Mutating a nanobody against Protein pyrBI

The target is Protein pyrBI from Eubacteriales.

Target sequence, possibly one domain of the protein: MRRITSACLLQTMRFDNLNGENPEQELEIYCKKLDMKKAAYAIEEKTVQPGGALVVKIKRQYNQYKTDGYLE

Starting nanobody (VHH), numbered sequentially rather than by an antibody scheme: QLQLVESGGGLVQAGGSLRLSCTASGSTFVMGWFRQGPGKEREFVASILVAIGDIYYVDSVKGRFTISRDNAKNTLYLQMNSLKSEDTAVYYCAADTEDDDDFFTHWGKGTRVTVSS

Predicted complex (target, then binder):
Amino acid sequence: MRRITSACLLQTMRFDNLNGENPEQELEIYCKKLDMKKAAYAIEEKTVQPGGALVVKIKRQYNQYKTDGYLE
Amino acid sequence: QLQLVESGGGLVQAGGSLRLSCTASGSTFVMGWFRQGPGKEREFVASILVAIGDIYYVDSVKGRFTISRDNAKNTLYLQMNSLKSEDTAVYYCAADTEDDDDFFTHWGKGTRVTVSS
Repeated sequence: MRRITSACLLQTMRFDNLNGENPEQELEIYCKKLDMKKAAYAIEEKTVQPGGALVVKIKRQYNQYKTDGYLE
Repeated sequence: QLQLVESGGGLVQAGGSLRLSCTASGSTFVMGWFRQGPGKEREFVASILVAIGDIYYVDSVKGRFTISRDNAKNTLYLQMNSLKSEDTAVYYCAADTEDDDDFFTHWGKGTRVTVSS
């Protein structure tokens, strides 16, 4: 019997702007990975830090659970 | 466990060319090349999204390096042209899978490239 009928995951992630890394490209790649898994997501906040690092708050589908509007 | 084996490193004159190879033992989402020069931190060089085909380069190698892949052999290549002494480094193949939540979770042992003047 499954008790959890809907869920989402809230993540805060930092992409550093160091050593040839490009935070905007890395976020793009991360989202493409979610697309490949057919995981729904919504970007809540995206903040450029001093020095060019990127902090991203994202809601995403967790473990194929129904999202019930949580991503809006 | 995903295994990555690099080859193709060696000694080459400045202005010359070299082709690196990396064979993966299983399916990958992103494959790429990093390098670490003497006394330096490891830096990103190039990557490819295997199924999609999107390609990314660090600015310092654009126009000189070309990343490509042979799907049948599950092998990633880095064609390095117009080599400079600054390109001297150990070059690492790195990859991740669709199931990994992070990037470049698996690493090869590296192959050394030395560019002489």

All structures and binding outcomes here are computed predictions, not measurements.

Round 1 tries I52→R in the nanobody's CDR2, and predicted binding is weaker. The isoleucine rests against target K32 and M36, while the arginine variant has no reliable bound arrangement. A positive charge may be unwelcome beside that lysine. The starting design remains the running best.

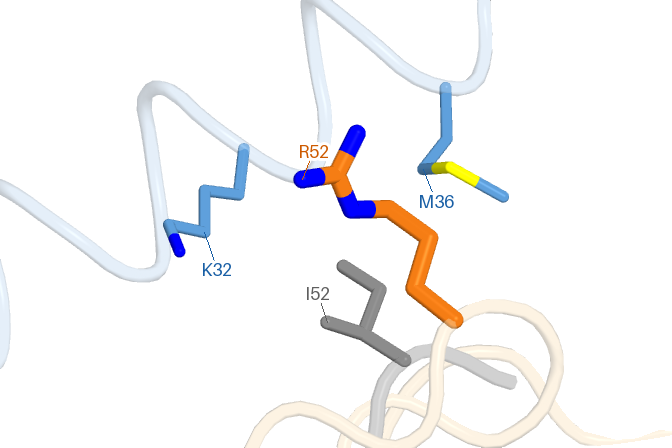
I52→R beside target K32 and M36, with the old side chain gray, the new one orange and target residues blue. The close-ups each come from a single predicted structure, whose polar contacts are dashed; only those that persist from model to model count as bonds in the text.

Round 2 combines D100→F and F103→N in CDR3. Predicted binding weakens, and both are dropped. Originally, the binder's D100 backbone hydrogen-bonds to target K33, and F103 lies against target F15, E26, I29 and Y30. The mutant cannot be placed with confidence. Lost nonpolar packing is a plausible cause, but either mutation could be responsible.

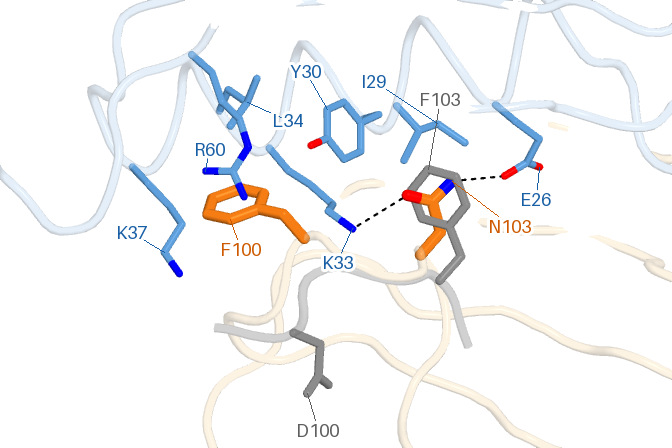
D100→F and F103→N with target E26, I29, Y30, K33, K37 and R60.

Round 3 makes D102→K in CDR3, which gives weaker predicted binding and is discarded. The aspartate has a backbone hydrogen bond to target K33, and the mutant's binding mode is uncertain. Reversing the charge may disturb the loop or reduce its attraction to a lysine-rich helix.

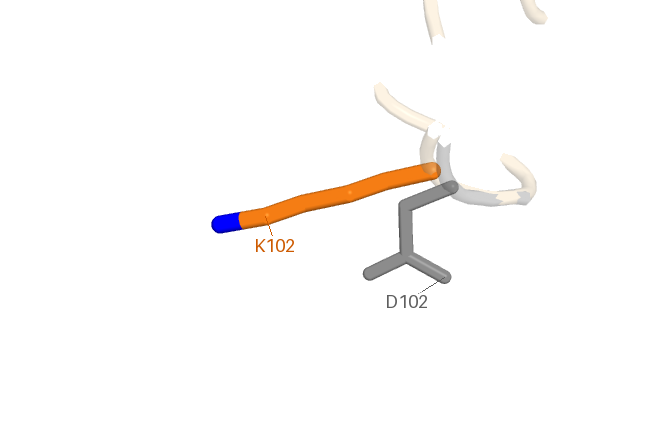
D102→K, with no target residue near enough to be drawn.

Round 4 tests I52→L. Predicted binding is stronger, making this the running best. Leucine touches target K32 and M36 just as isoleucine does, so the contacts do not explain the gain. Its different branching may fit that surface more closely.

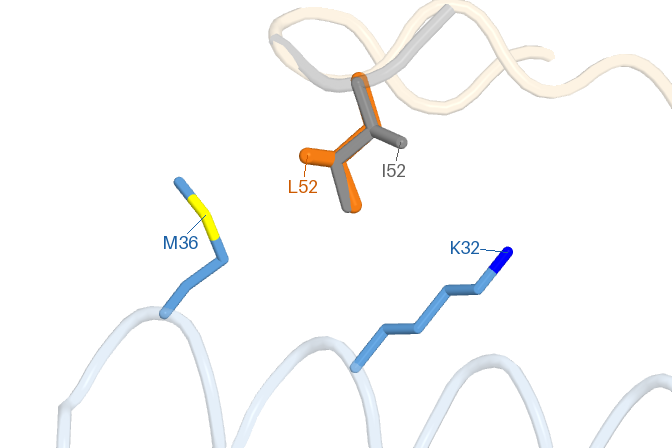
I52→L next to target K32 and M36.

In round 5, F29→Y in CDR1 makes predicted binding much weaker. The binder's phenylalanine sits against target I29, K32, K33 and M36, along one face of a helix. No dependable complex emerges with tyrosine, leaving it unclear why an added hydroxyl costs so much in this background. Phenylalanine stays.

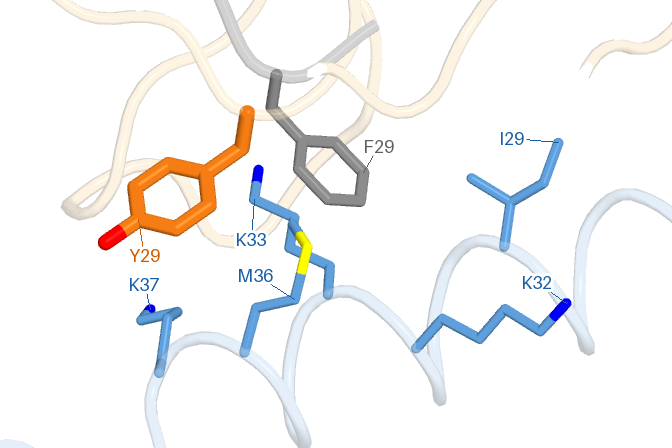
Binder F29→Y with target I29, K32, K33, M36 and K37.

Round 6 tries F29→Q, and predicted binding is weaker than for the running best. Glutamine still reaches target K33 and M36 but loses I29 and K32. Binder V30 and F103 gain contact with K33, while binder T97 loses its backbone hydrogen bond to it. A narrow polar chain probably covers the helix less well than a ring, and the mutation is dropped.

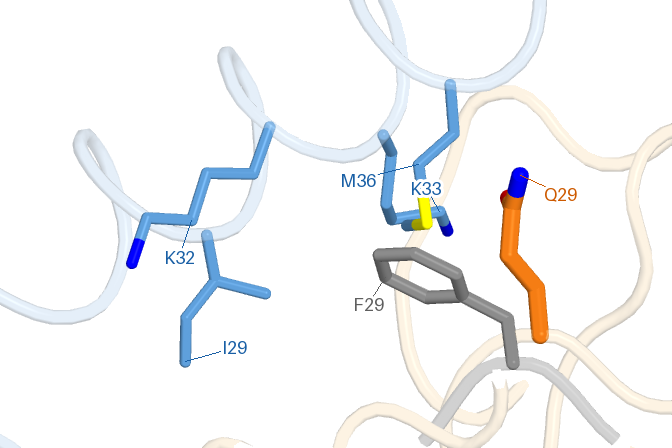
Binder F29→Q with target I29, K32, K33 and M36.

Round 7 introduces D54→L in CDR2. Predicted binding is far weaker, so aspartate remains. It forms a salt bridge with target K32, despite lying near the like-charged target E28. Leucine cannot make that bridge, and its complex is poorly defined. The attraction to K32 seems to outweigh any repulsion from E28.

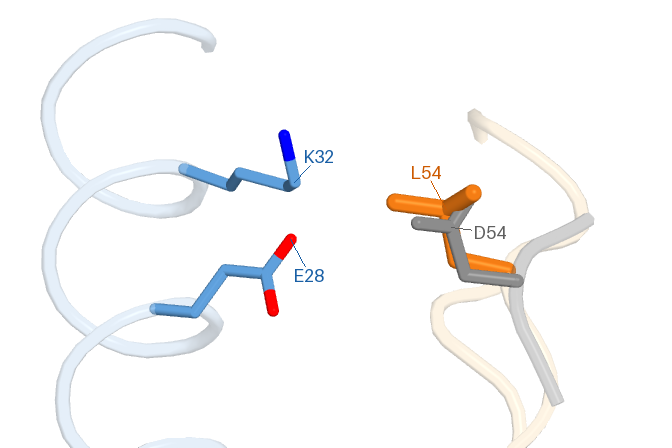
D54→L near target E28 and K32.

Round 8 pairs Y56→T, at the edge of CDR2, with F103→R. The result is much weaker predicted binding, and neither is kept. Binder Y56 covers target Q25 and I29, while F103 covers target E26, I29 and Y30. The mutant has no trustworthy placement. Removing both rings around I29 probably costs packing, though their effects cannot be separated.

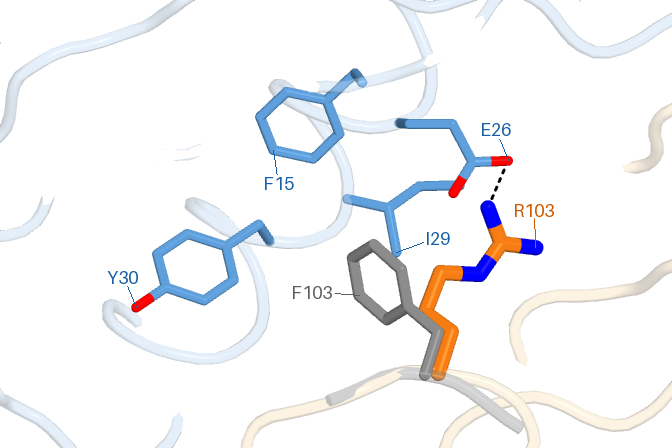
F103→R with target F15, E26, I29 and Y30.

Round 9 makes Y56→R alone, and predicted binding is again far weaker. The tyrosine's contacts with target Q25 and I29 give way to an uncertain complex. A flexible, charged chain is likely a poor substitute for a flat ring against isoleucine. The running best is unchanged.

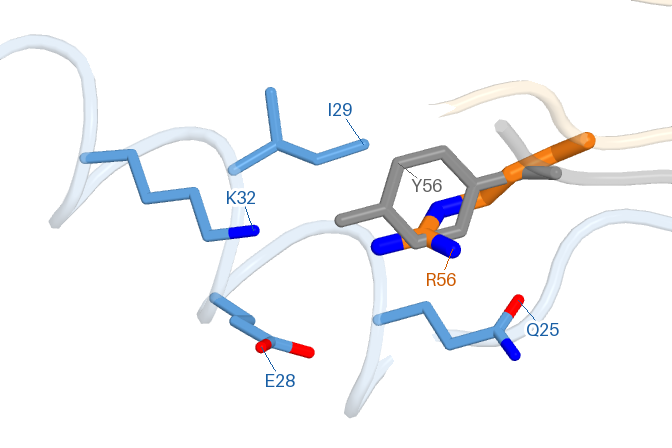
Y56→R with target Q25, E28, I29 and K32.

Round 10 tests E98→S in CDR3, leaving predicted binding about the same. Glutamate only grazes target K33, M36 and K37, and serine only brushes the two lysines. The acidic group apparently contributes little here. Serine is not carried forward.

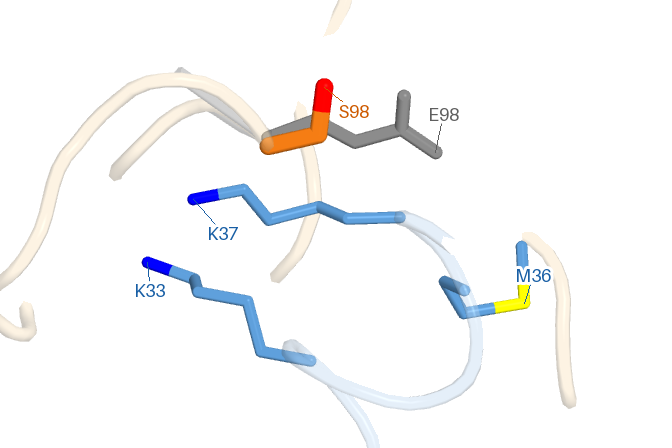
E98→S near target K33, M36 and K37.

Round 11 tests E98→L, which strengthens predicted binding and joins the running best. Where glutamate makes glancing contact, leucine settles against target M36 and K37. Its hydrocarbon side chain plausibly suits the methionine and the nonpolar stem of the lysine.

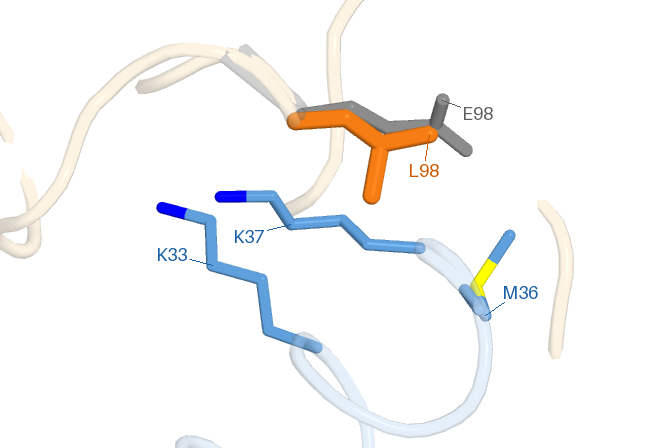
E98→L near target K33, M36 and K37.

Round 12 combines F29→Y and F103→L. Predicted binding is stronger, and both are carried forward. Binder Y29 keeps the ring's packing against target I29, K32, K33 and M36 and adds hydrogen bonds to the backbone of I29 and K33. Binder L103 retains target I29 and Y30 but not E26, and binder L98 loses its contact with target M36.

The same tyrosine greatly weakens predicted binding in round 5, where the binder has E98 and F103. A smaller residue at 103 may let the helix settle where the hydroxyl can bond, but L98 could also matter. Neither mutation in this pair can take the credit alone.

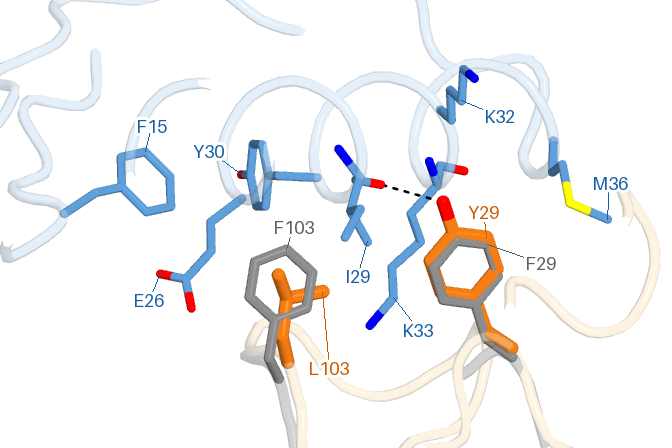
Binder F29→Y and F103→L with target F15, E26, I29, Y30, K32, K33 and M36.

With L52→T and L98→Y in round 13, predicted binding is weaker, so both leucines stay. Threonine gives up the packing against target K32 and M36. Tyrosine keeps the packing and backbone hydrogen bond with target K37 and also reaches M36, while binder D54 is no longer close to target E28. The loss at 52 looks the likelier cause, although it is not tested separately.

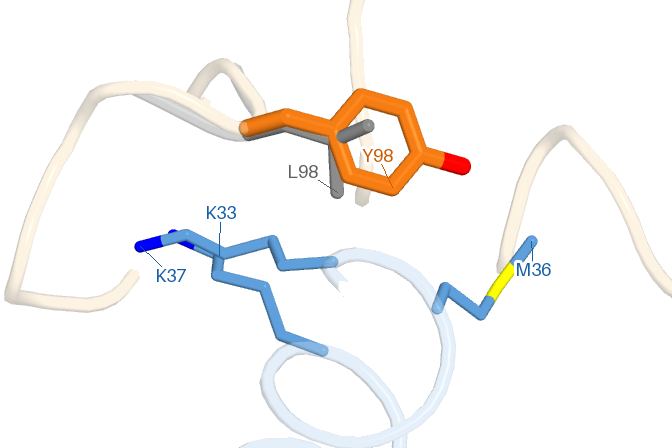
L98→Y with target K33, M36 and K37.

Round 14 makes Y29→D and D54→K. Predicted binding weakens sharply, and the pair is discarded. Binder D29 holds no lasting contact with the helix, and K54 merely skims target E28 in place of the salt bridge to K32. Binder V30 and L98 gain packing, while A51 loses target M36 and L103 loses target I29. Both the missing ring and the reversed charge may contribute.

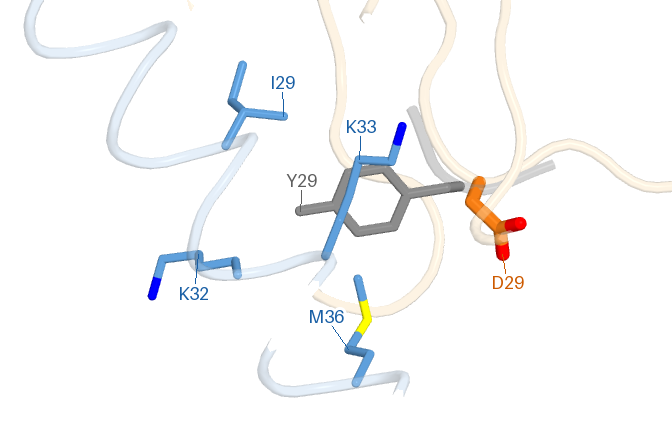
Binder Y29→D with target I29, K32, K33 and M36.

Round 15 tries Y29→S alone, giving far weaker predicted binding. Serine scarcely reaches target K33 and M36, and the tyrosine's packing and hydrogen bonds disappear. New contacts from binder V30, L49 and Y56 do not compensate. A hydroxyl seems of little use here without a ring to carry it to the helix, and tyrosine is retained.

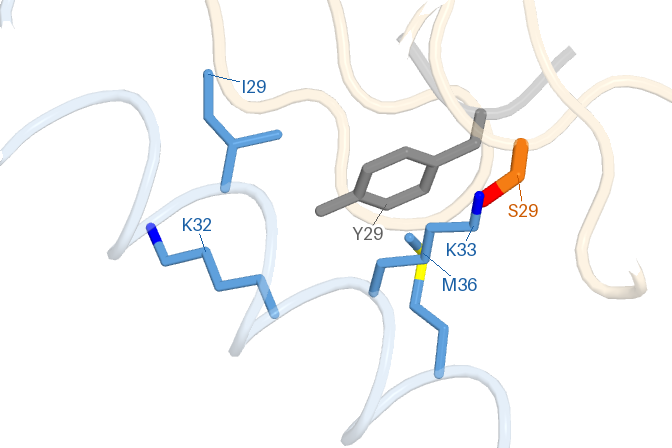
Binder Y29→S with target I29, K32, K33 and M36.

Round 16 pairs D54→E with Y56→D. Predicted binding is much weaker, and neither is adopted. Glutamate preserves the salt bridge to target K32. Aspartate touches and hydrogen-bonds to target Q25 but loses I29, and binder L52 loses target M36. Uncovering I29 would fit the other results at position 56, though the longer acid at 54 may share the blame.

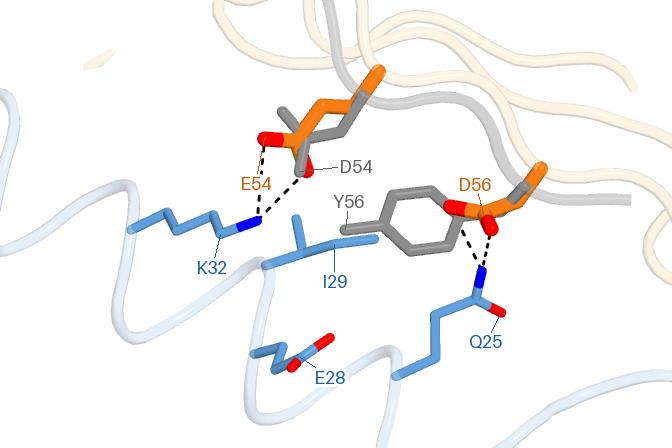
D54→E and Y56→D with target Q25, E28, I29 and K32.

Round 17 introduces L49→F in CDR2, and predicted binding is far weaker. Leucine lies against target I29, whereas the phenylalanine variant finds no convincing placement. The larger, rigid ring may crowd this part of the interface. Leucine stays.

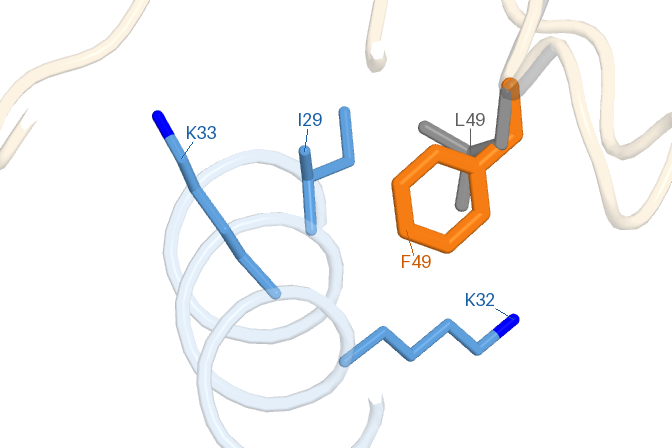
L49→F with target I29, K32 and K33.

The best design overall is the one from round 12, carrying F29→Y, I52→L, E98→L and F103→L. Its predicted binding is much stronger than that of the starting nanobody, and its interface is modelled with confidence.

Final sequence: QLQLVESGGGLVQAGGSLRLSCTASGSTYVMGWFRQGPGKEREFVASILVALGDIYYVDSVKGRFTISRDNAKNTLYLQMNSLKSEDTAVYYCAADTLDDDDLFTHWGKGTRVTVSS

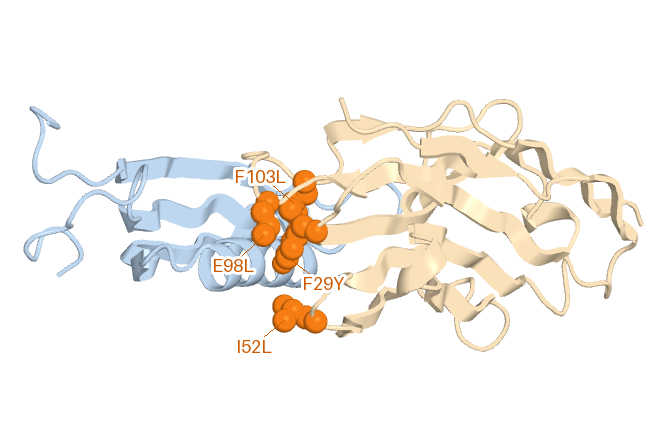
The final complex, with the target pale blue, the binder pale orange and side chains that differ from the start as orange spheres.

The predictions favor a binder that covers the nonpolar surface of the target helix from Q25 to K37 and offers polar partners to its lysines. Aromatic rings suit binder positions 29 and 56, with tyrosine at 29 favored only in the design that also has L98 and L103. Leucine suits position 49 against target I29, 52 against K32 and M36, and 98 against K37. Alongside binder Y29, it also suits 103 against target I29 and Y30.

The favored design keeps salt bridges from binder D54 to target K32 and from D96 to K33, with backbone hydrogen bonds to K33 from binder T97, D100 and D102. Binder E43, F44 and V58 meet the target loop at N19 and G20, though these three and D96 are untested.

The predictions argue against small or non-aromatic polar residues at binder position 29, replacing the ring at 56, removing the acid at 54, extra bulk at 49, and positive charge at 52, 56 or 102. They also favor retesting a mutation once the surrounding interface has changed.